How does a small protein grip a row of helices whose surface is part oily and part charged? This site mixed aromatic and aliphatic side chains with lysines, arginines and amides, so a binder had to cover nonpolar patches while accommodating their polar neighbors. The target was a HEPN domain-containing protein from Candidatus Aenigmatarchaeota archaeon.

Target sequence: MTIVTQIDTCGKNYQMWKDRALFTNDISQARKALERAFFWLELKSAFVFLHTIEQTKGNDPETKQKLIRAKINLSKKLNEYSKEILREIETS

The starting point was an 88-residue minibinder that laid two helices against this surface.

Starting binder: EEEEEEEEEKARSPRSRSSSRAKKKELRRKRKELKKALKKSEKFADKIEEKLDQGDFSDDLFEILFELWINVLVILKKLLELLVFLAN

The predicted pose of the binder on its target:
Amino acid sequence: MTIVTQIDTCGKNYQMWKDRALFTNDISQARKALERAFFWLELKSAFVFLHTIEQTKGNDPETKQKLIRAKINLSKKLNEYSKEILREIETS
Amino acid sequence: EEEEEEEEEKARSPRSRSSSRAKKKELRRKRKELKKALKKSEKFADKIEEKLDQGDFSDDLFEILFELWINVLVILKKLLELLVFLAN
């Protein structure tokens, strides 16, 4: 349930940033928007992968532990990107 | 980066200056909220990893994992809001 909502959120963000990249006349802003779109797409793909493994192999004891660690690692990747954005704001 | 700030200052009128101050205040609020959510995620992740290392697969582990995933949604929303705010 929760991961389906996360996938949807990432997909909507991908579409929004892709659309901004397509409709801006400024190449620098288009590049920034596209980079953000790629982040959301990669994140969506990771959530989809985790969801698929959970649906197909979630009852396997070895898979359960690996799945929990993968979810933690994905949350850490999201944290690292968020911190990078925060750091860029502080130094600009 | 600094050129963008300088361009905004150059374009400012009295009405635009008031809007820019409000914009800076809102930016600080959004950054604080995102930082708060990031700290929660770190605490949940640390606690889950500790329980995994102990071999603890109790309901408590899964409840914290659920809280981590809910907080991931909060981070996604706050990050989106921040990025949109920066783009405008």
């Amino acid at each position: 349930m929760t991961i389906v909502t996360q996938i949807d959120t990432c997909g909507k963000n991908y579409q929004m940033w892709k659309d901004r990249a397509l409709f801006t006349n400024d190449i620098s802003q288009a590049r920034k928007a596209l980079e953000r779109a790629f982040f959301w797409l990669e994140l969506k793909s990771a959530f989809v992968f985790l969801h698929t493994i959970e649906q197909t192999k979630g009852n396997d004891p070895e898979t359960k532990q690996k799945l929990i660690r993968a979810k933690i690692n994905l949350s850490k990747k999201l944290n690292e990107y968020s911190k990078e954005i925060l750091r860029e704001i502080e130094t600009s | 980066e600094e050129e963008e700030e300088e361009e905004e200052e150059k374009a400012r009128s009295p009405r635009s200056r008031s809007s820019s101050r409000a914009k800076k205040k809102e930016l600080r609020r959004k950054r604080k909220e995102l930082k708060k959510a990031l700290k929660k995620s770190e605490k949940f992740a640390d606690k889950i990893e500790e329980k995994l290392d102990q071999g603890d697969f109790s309901d408590d582990l899964f409840e914290i994992l659920f809280e981590l995933w809910i907080n991931v949604l909060v981070i996604l929303k706050k990050l989106l809001e921040l990025l949109v705010f920066l783009a405008n």

All structures and binding changes here came from a computational model's assessment of predicted interfaces, and none was measured. Each design was made from, and compared with, the best so far, called the parent.

## Design 1: L76M

L76M gave a better predicted binder and became the parent. In the binder's second helix, Leu76 had rested against the target's Gln6, Cys10, Trp40, Phe47 and Leu78. Methionine kept them all and added Thr9, so its longer, flexible chain may have fitted this largely nonpolar pocket better.

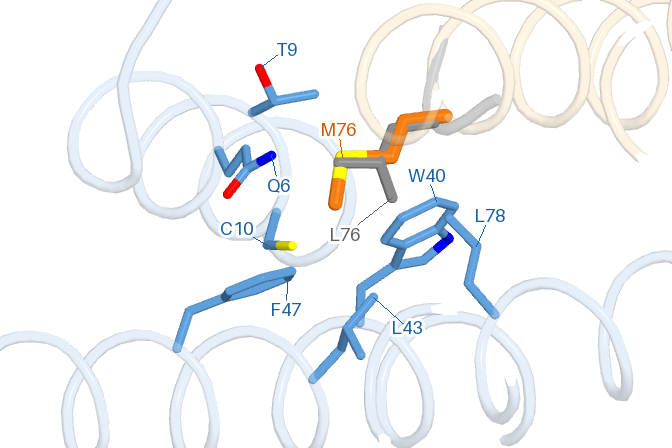
L76M beside Thr9, Cys10, Trp40 and Phe47, with the old side chain gray, the new one orange and target residues blue. Throughout, dashed lines are the polar contacts of just the one model drawn; the description keeps to bonds found in a majority of the models.

## Design 2: R31S

R31S was strongly favored by the calculation and was carried forward. Arg31, in the first helix, had lain against the target's Leu86, Ile89 and Glu90, forming a salt bridge with the last. Serine merely grazed the two nonpolar residues, while binder Ser41 gained a hydrogen bond to target Asn79. Removing a bulky charge may have let the helix settle, though the contacts hardly explain so large a gain.

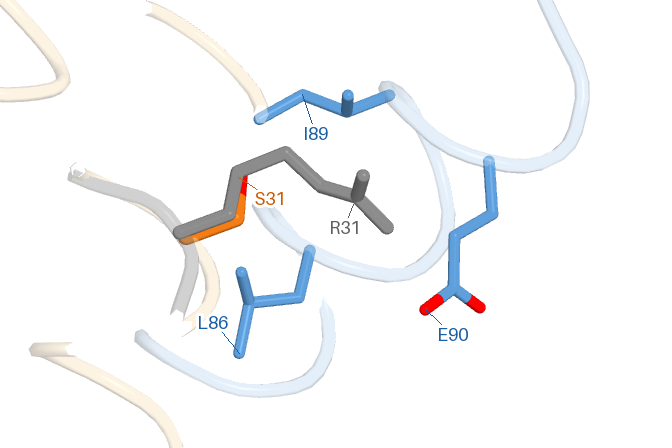
R31S with the target's Leu86, Ile89 and Glu90.

## Design 3: L38Y+N88S

For L38Y+N88S the predicted effect was strongly negative, and the parent stayed. Binder Leu38 had touched the target's Asn79 and Ser82, and Asn88, at the binder's end, had hydrogen-bonded to target Arg20. The model could not place this design reliably. Tyrosine may have crowded the helices, but neither change can be blamed alone.

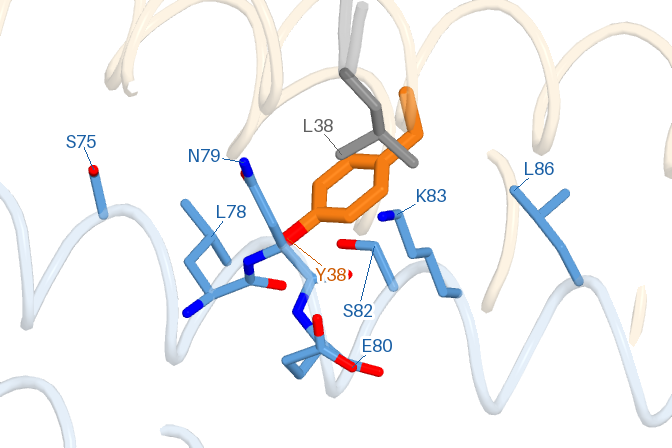
L38Y laid onto the parent's pose, near the target's Asn79, Ser82 and Lys83.

## Design 4: L79F

L79F made a much poorer predicted binder and was dropped. Phenylalanine met the same target residues as leucine: Trp40, Tyr81, Ser82 and Ile85. Elsewhere, binder Leu83 lost its backbone hydrogen bond to target Arg36, and binder Leu34 left target Ser82. The rigid ring was plausibly too large for this hollow.

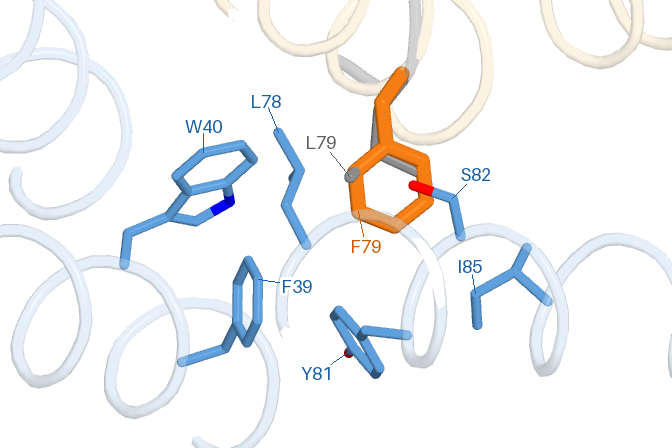
L79F among the target's Trp40, Tyr81, Ser82 and Ile85.

## Design 5: E42Y+V84M

E42Y+V84M left predicted binding about the same, so the parent remained. Binder position 42 traded a salt bridge with target Lys83 for packing against Asn79 and Lys83 and a hydrogen bond to Glu80. Met84, like valine, touched the target's Met16 and Trp17. Gains and losses may have balanced.

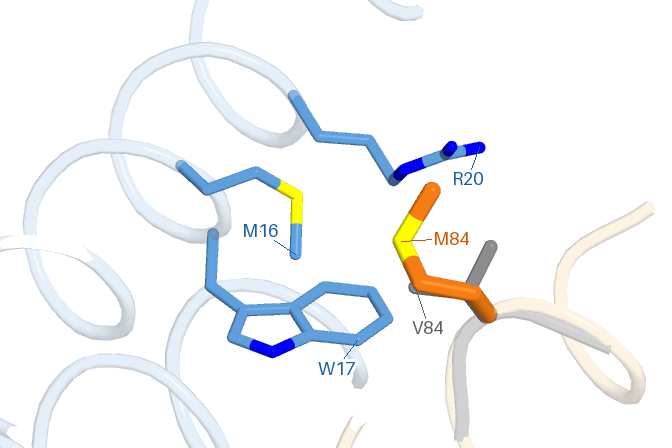
V84M near the target's Met16, Trp17 and Arg20.

## Design 6: L38S+F62I

The calculation disfavored L38S+F62I, and it was set aside. Serine replaced leucine's packing against the target's Asn79 and Ser82 with a hydrogen bond to Asn79. In the second helix, Phe62 had covered target Ile68, whereas isoleucine found no lasting partner. Lost nonpolar contact at either position could account for the decline.

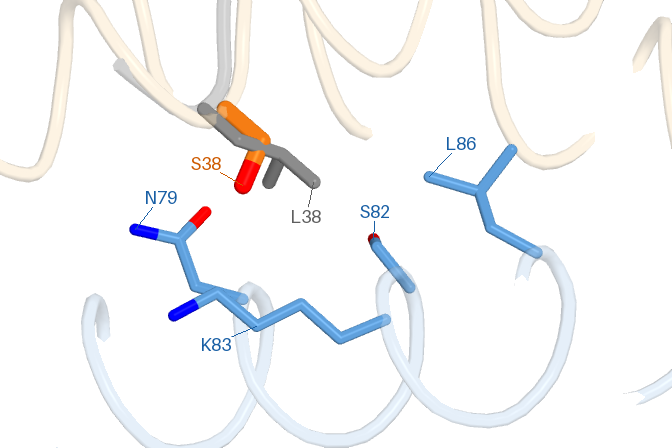
L38S facing the target's Asn79 and Ser82.

## Design 7: L61I+W69E

L61I+W69E was expected to enhance affinity and became the new parent. Binder residue 61 only brushed target Ile68, before and after. Trp69 had spread across the target's Met1, Ile3, Gln6, Phe47 and Lys71. Glutamate kept the backbone hydrogen bond to Gln6, touched Thr2 and formed a salt bridge with Lys71. That charge pairing seems the likelier cause, although the changes were never separated.

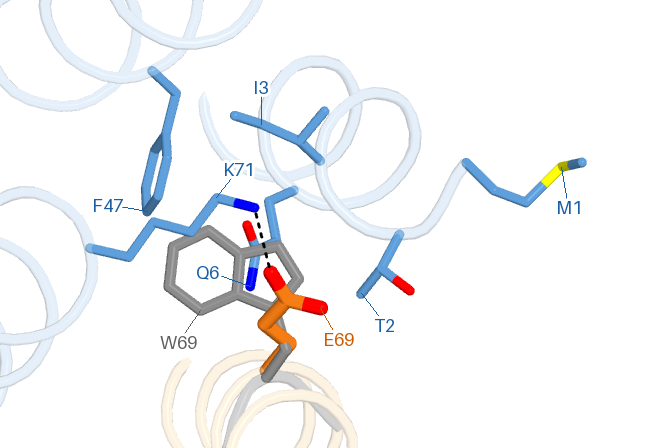
W69E with the target's Thr2, Gln6, Phe47 and Lys71.

## Design 8: V84M

V84M, now on its own, had no clear predicted effect and was not kept. Valine had scarcely reached target Met16, and methionine lay properly against it. Extra contact at this edge of the site apparently counted for little.

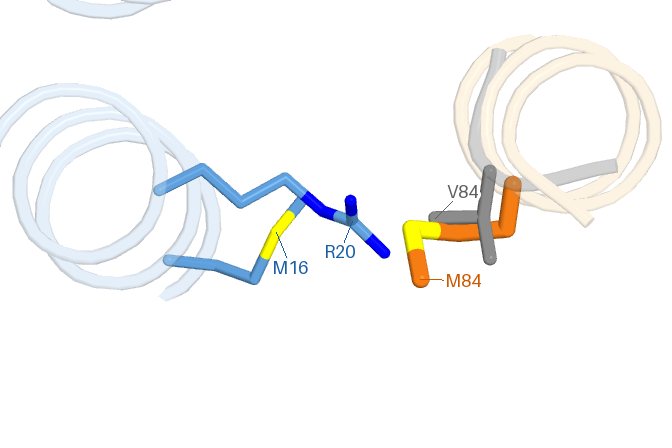
V84M beside the target's Met16 and Arg20.

## Design 9: I75V

With I75V the calculation was indifferent, and the parent stood. Both side chains met target Leu78 from the binder's second helix, suggesting that isoleucine's extra carbon was dispensable.

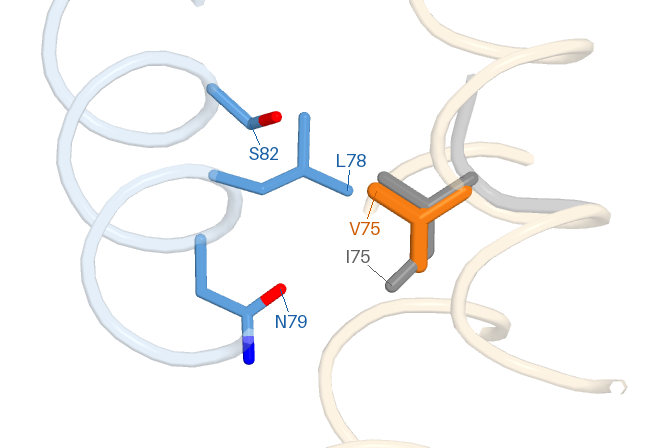
I75V next to the target's Leu78.

## Design 10: L86M

L86M was neither favored nor disfavored, so leucine stayed. Near the binder's end, either residue leaned on target Ile89, which seemed to accept both nonpolar shapes.

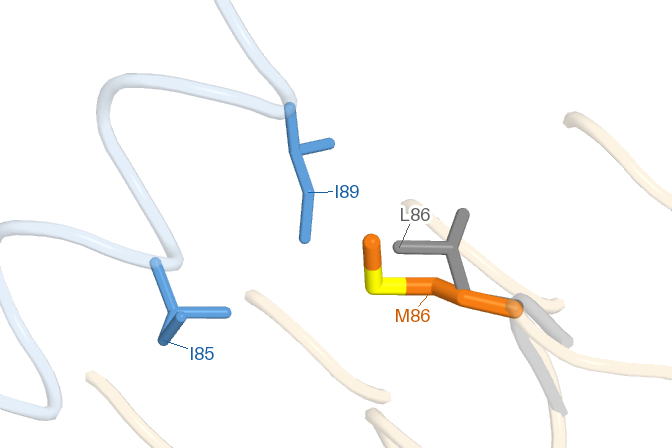
L86M by the target's Ile85 and Ile89.

## Design 11: E49R+F66M

E49R+F66M was a comparable predicted binder and was not adopted. Binder Glu49 had touched target Ile72 and paired with Lys76. Arginine gave up both and brought its positive charge near target Arg69. Position 66 lost a faint contact with target Thr2. The contacts do not explain the absence of a penalty, though exposed charges are often screened by water.

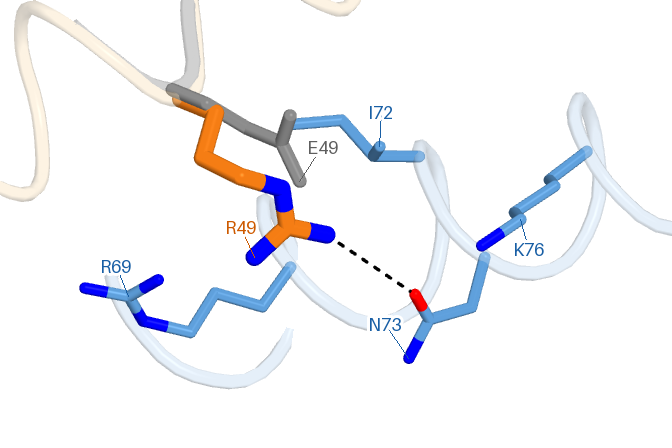
E49R near the target's Arg69, Ile72 and Lys76.

## Design 12: L82V

Expected affinity held steady with L82V, and the parent was retained. Leucine had packed against target Ile89, while the shorter valine only skimmed Ile85 and Ile89. Small packing gains elsewhere, including binder Met76 with target Gln6, may have compensated.

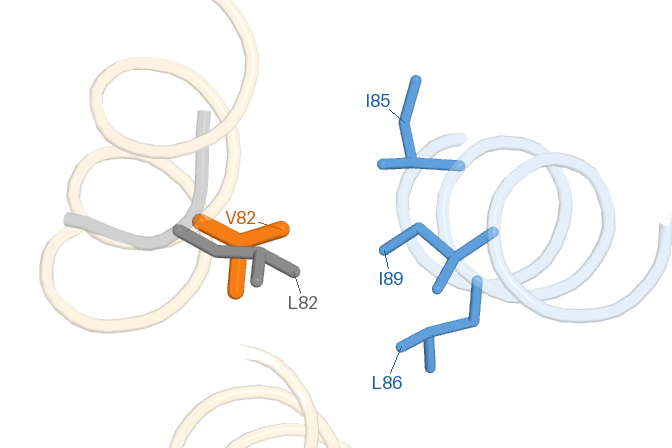
L82V opposite the target's Ile85 and Ile89.

## Design 13: L38V

The predicted effect of L38V was negligible, leaving the parent in place. Valine kept contact with target Asn79 and exchanged Ser82 for Lys83. Position 38 lost its backbone hydrogen bond to Asn79, but binder Ser41 gained a hydrogen bond to that residue. Given the earlier tyrosine and serine designs, a modest aliphatic side chain may suit this spot, although both carried second changes.

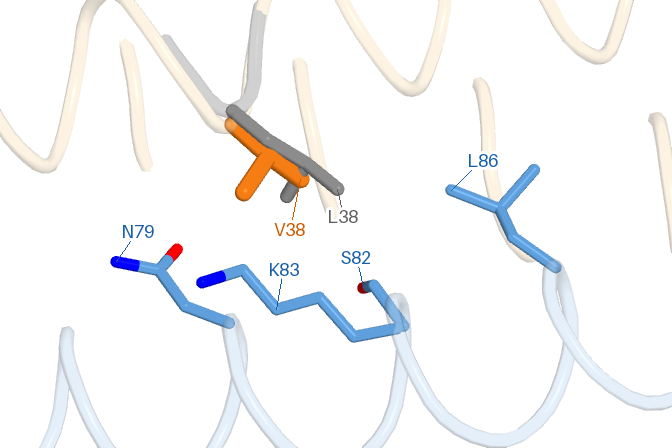
L38V alongside the target's Asn79, Ser82 and Lys83.

## Design 14: I48V

I48V did not shift predicted binding appreciably and was left behind. From the first helix, valine still reached target Ile72, so the smaller branched chain apparently covered it adequately.

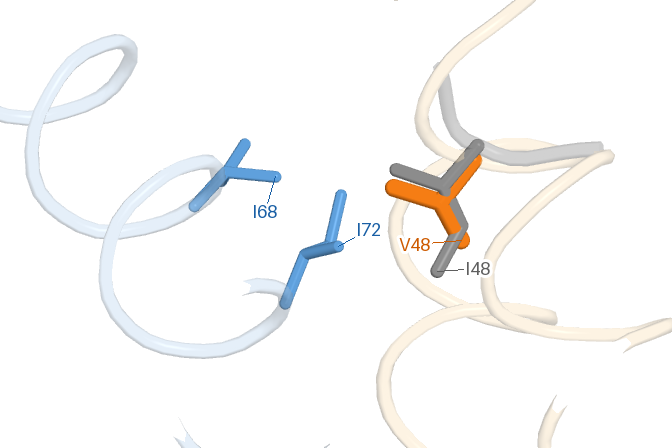
I48V with the target's Ile68 and Ile72.

## Design 15: L80F

L80F came out level with the parent in the calculation and did not replace it. Leucine had touched the target's Asn13 and Trp17, whereas phenylalanine touched Asn13 and Met16, and binder Ala87 picked up Trp17. This position seemed to have the room for a ring that position 79 lacked.

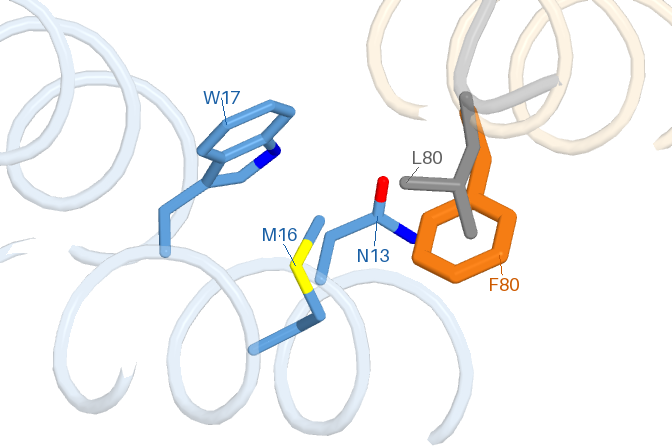
L80F near the target's Asn13, Met16 and Trp17.

## Design 16: A11E+L86M

A11E+L86M was expected to leave affinity essentially unchanged and was not retained. Binder position 11 made no sustained target contact as either residue, and Met86 again took leucine's place against target Ile89, so the interface had little to respond to.

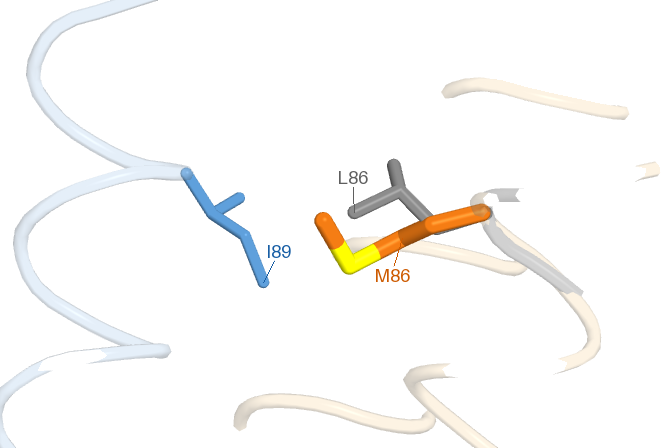
L86M against the target's Ile89.

## What the predictions favor

The best design overall was the seventh, carrying R31S+L61I+W69E+L76M. It was a far better predicted binder than the start, with a confidently modelled interface.

Final binder: EEEEEEEEEKARSPRSRSSSRAKKKELRRKSKELKKALKKSEKFADKIEEKLDQGDFSDDIFEILFELEINVLVIMKKLLELLVFLAN

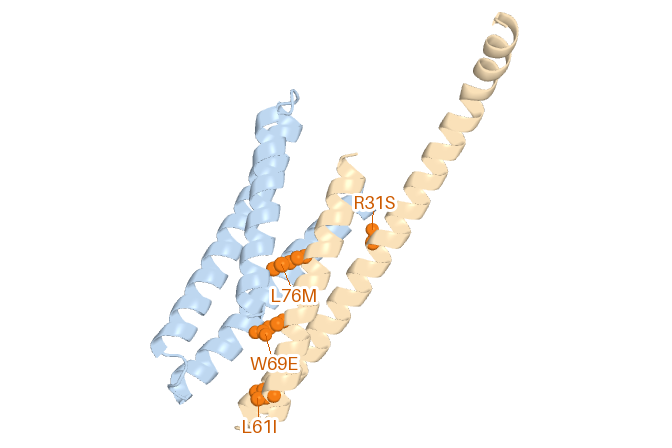
The final complex, with the target pale blue, the binder pale orange and side chains that differ from the start as orange spheres.

The predictions favored a nonpolar second helix with carefully sized side chains: flexible methionine at binder position 76, against the target's Cys10, Trp40, Phe47 and Leu78, and leucine at 79, against Trp40, Tyr81 and Ile85. Binder Leu68, Leu73 and Leu83 extended this surface but were never varied. Smaller aliphatic residues were tolerated at 48, 75 and 82, and alternative nonpolar ones at 80, 84 and 86.

Around that core, the calculation preferred small serine to arginine at binder position 31. It also favored glutamate at 69, facing target Lys71, at least together with Ile61. Binder Glu42, Glu49 and Asp53 paired with the target's Lys83, Lys76 and Arg69, though designs lacking either of the first two bridges suffered no clear predicted loss.

The clearest thing to avoid was phenylalanine at binder position 79. More tentatively, the predictions favored keeping leucine or valine at 38, rather than tyrosine or serine, and preserving Phe62 over the target's Ile68.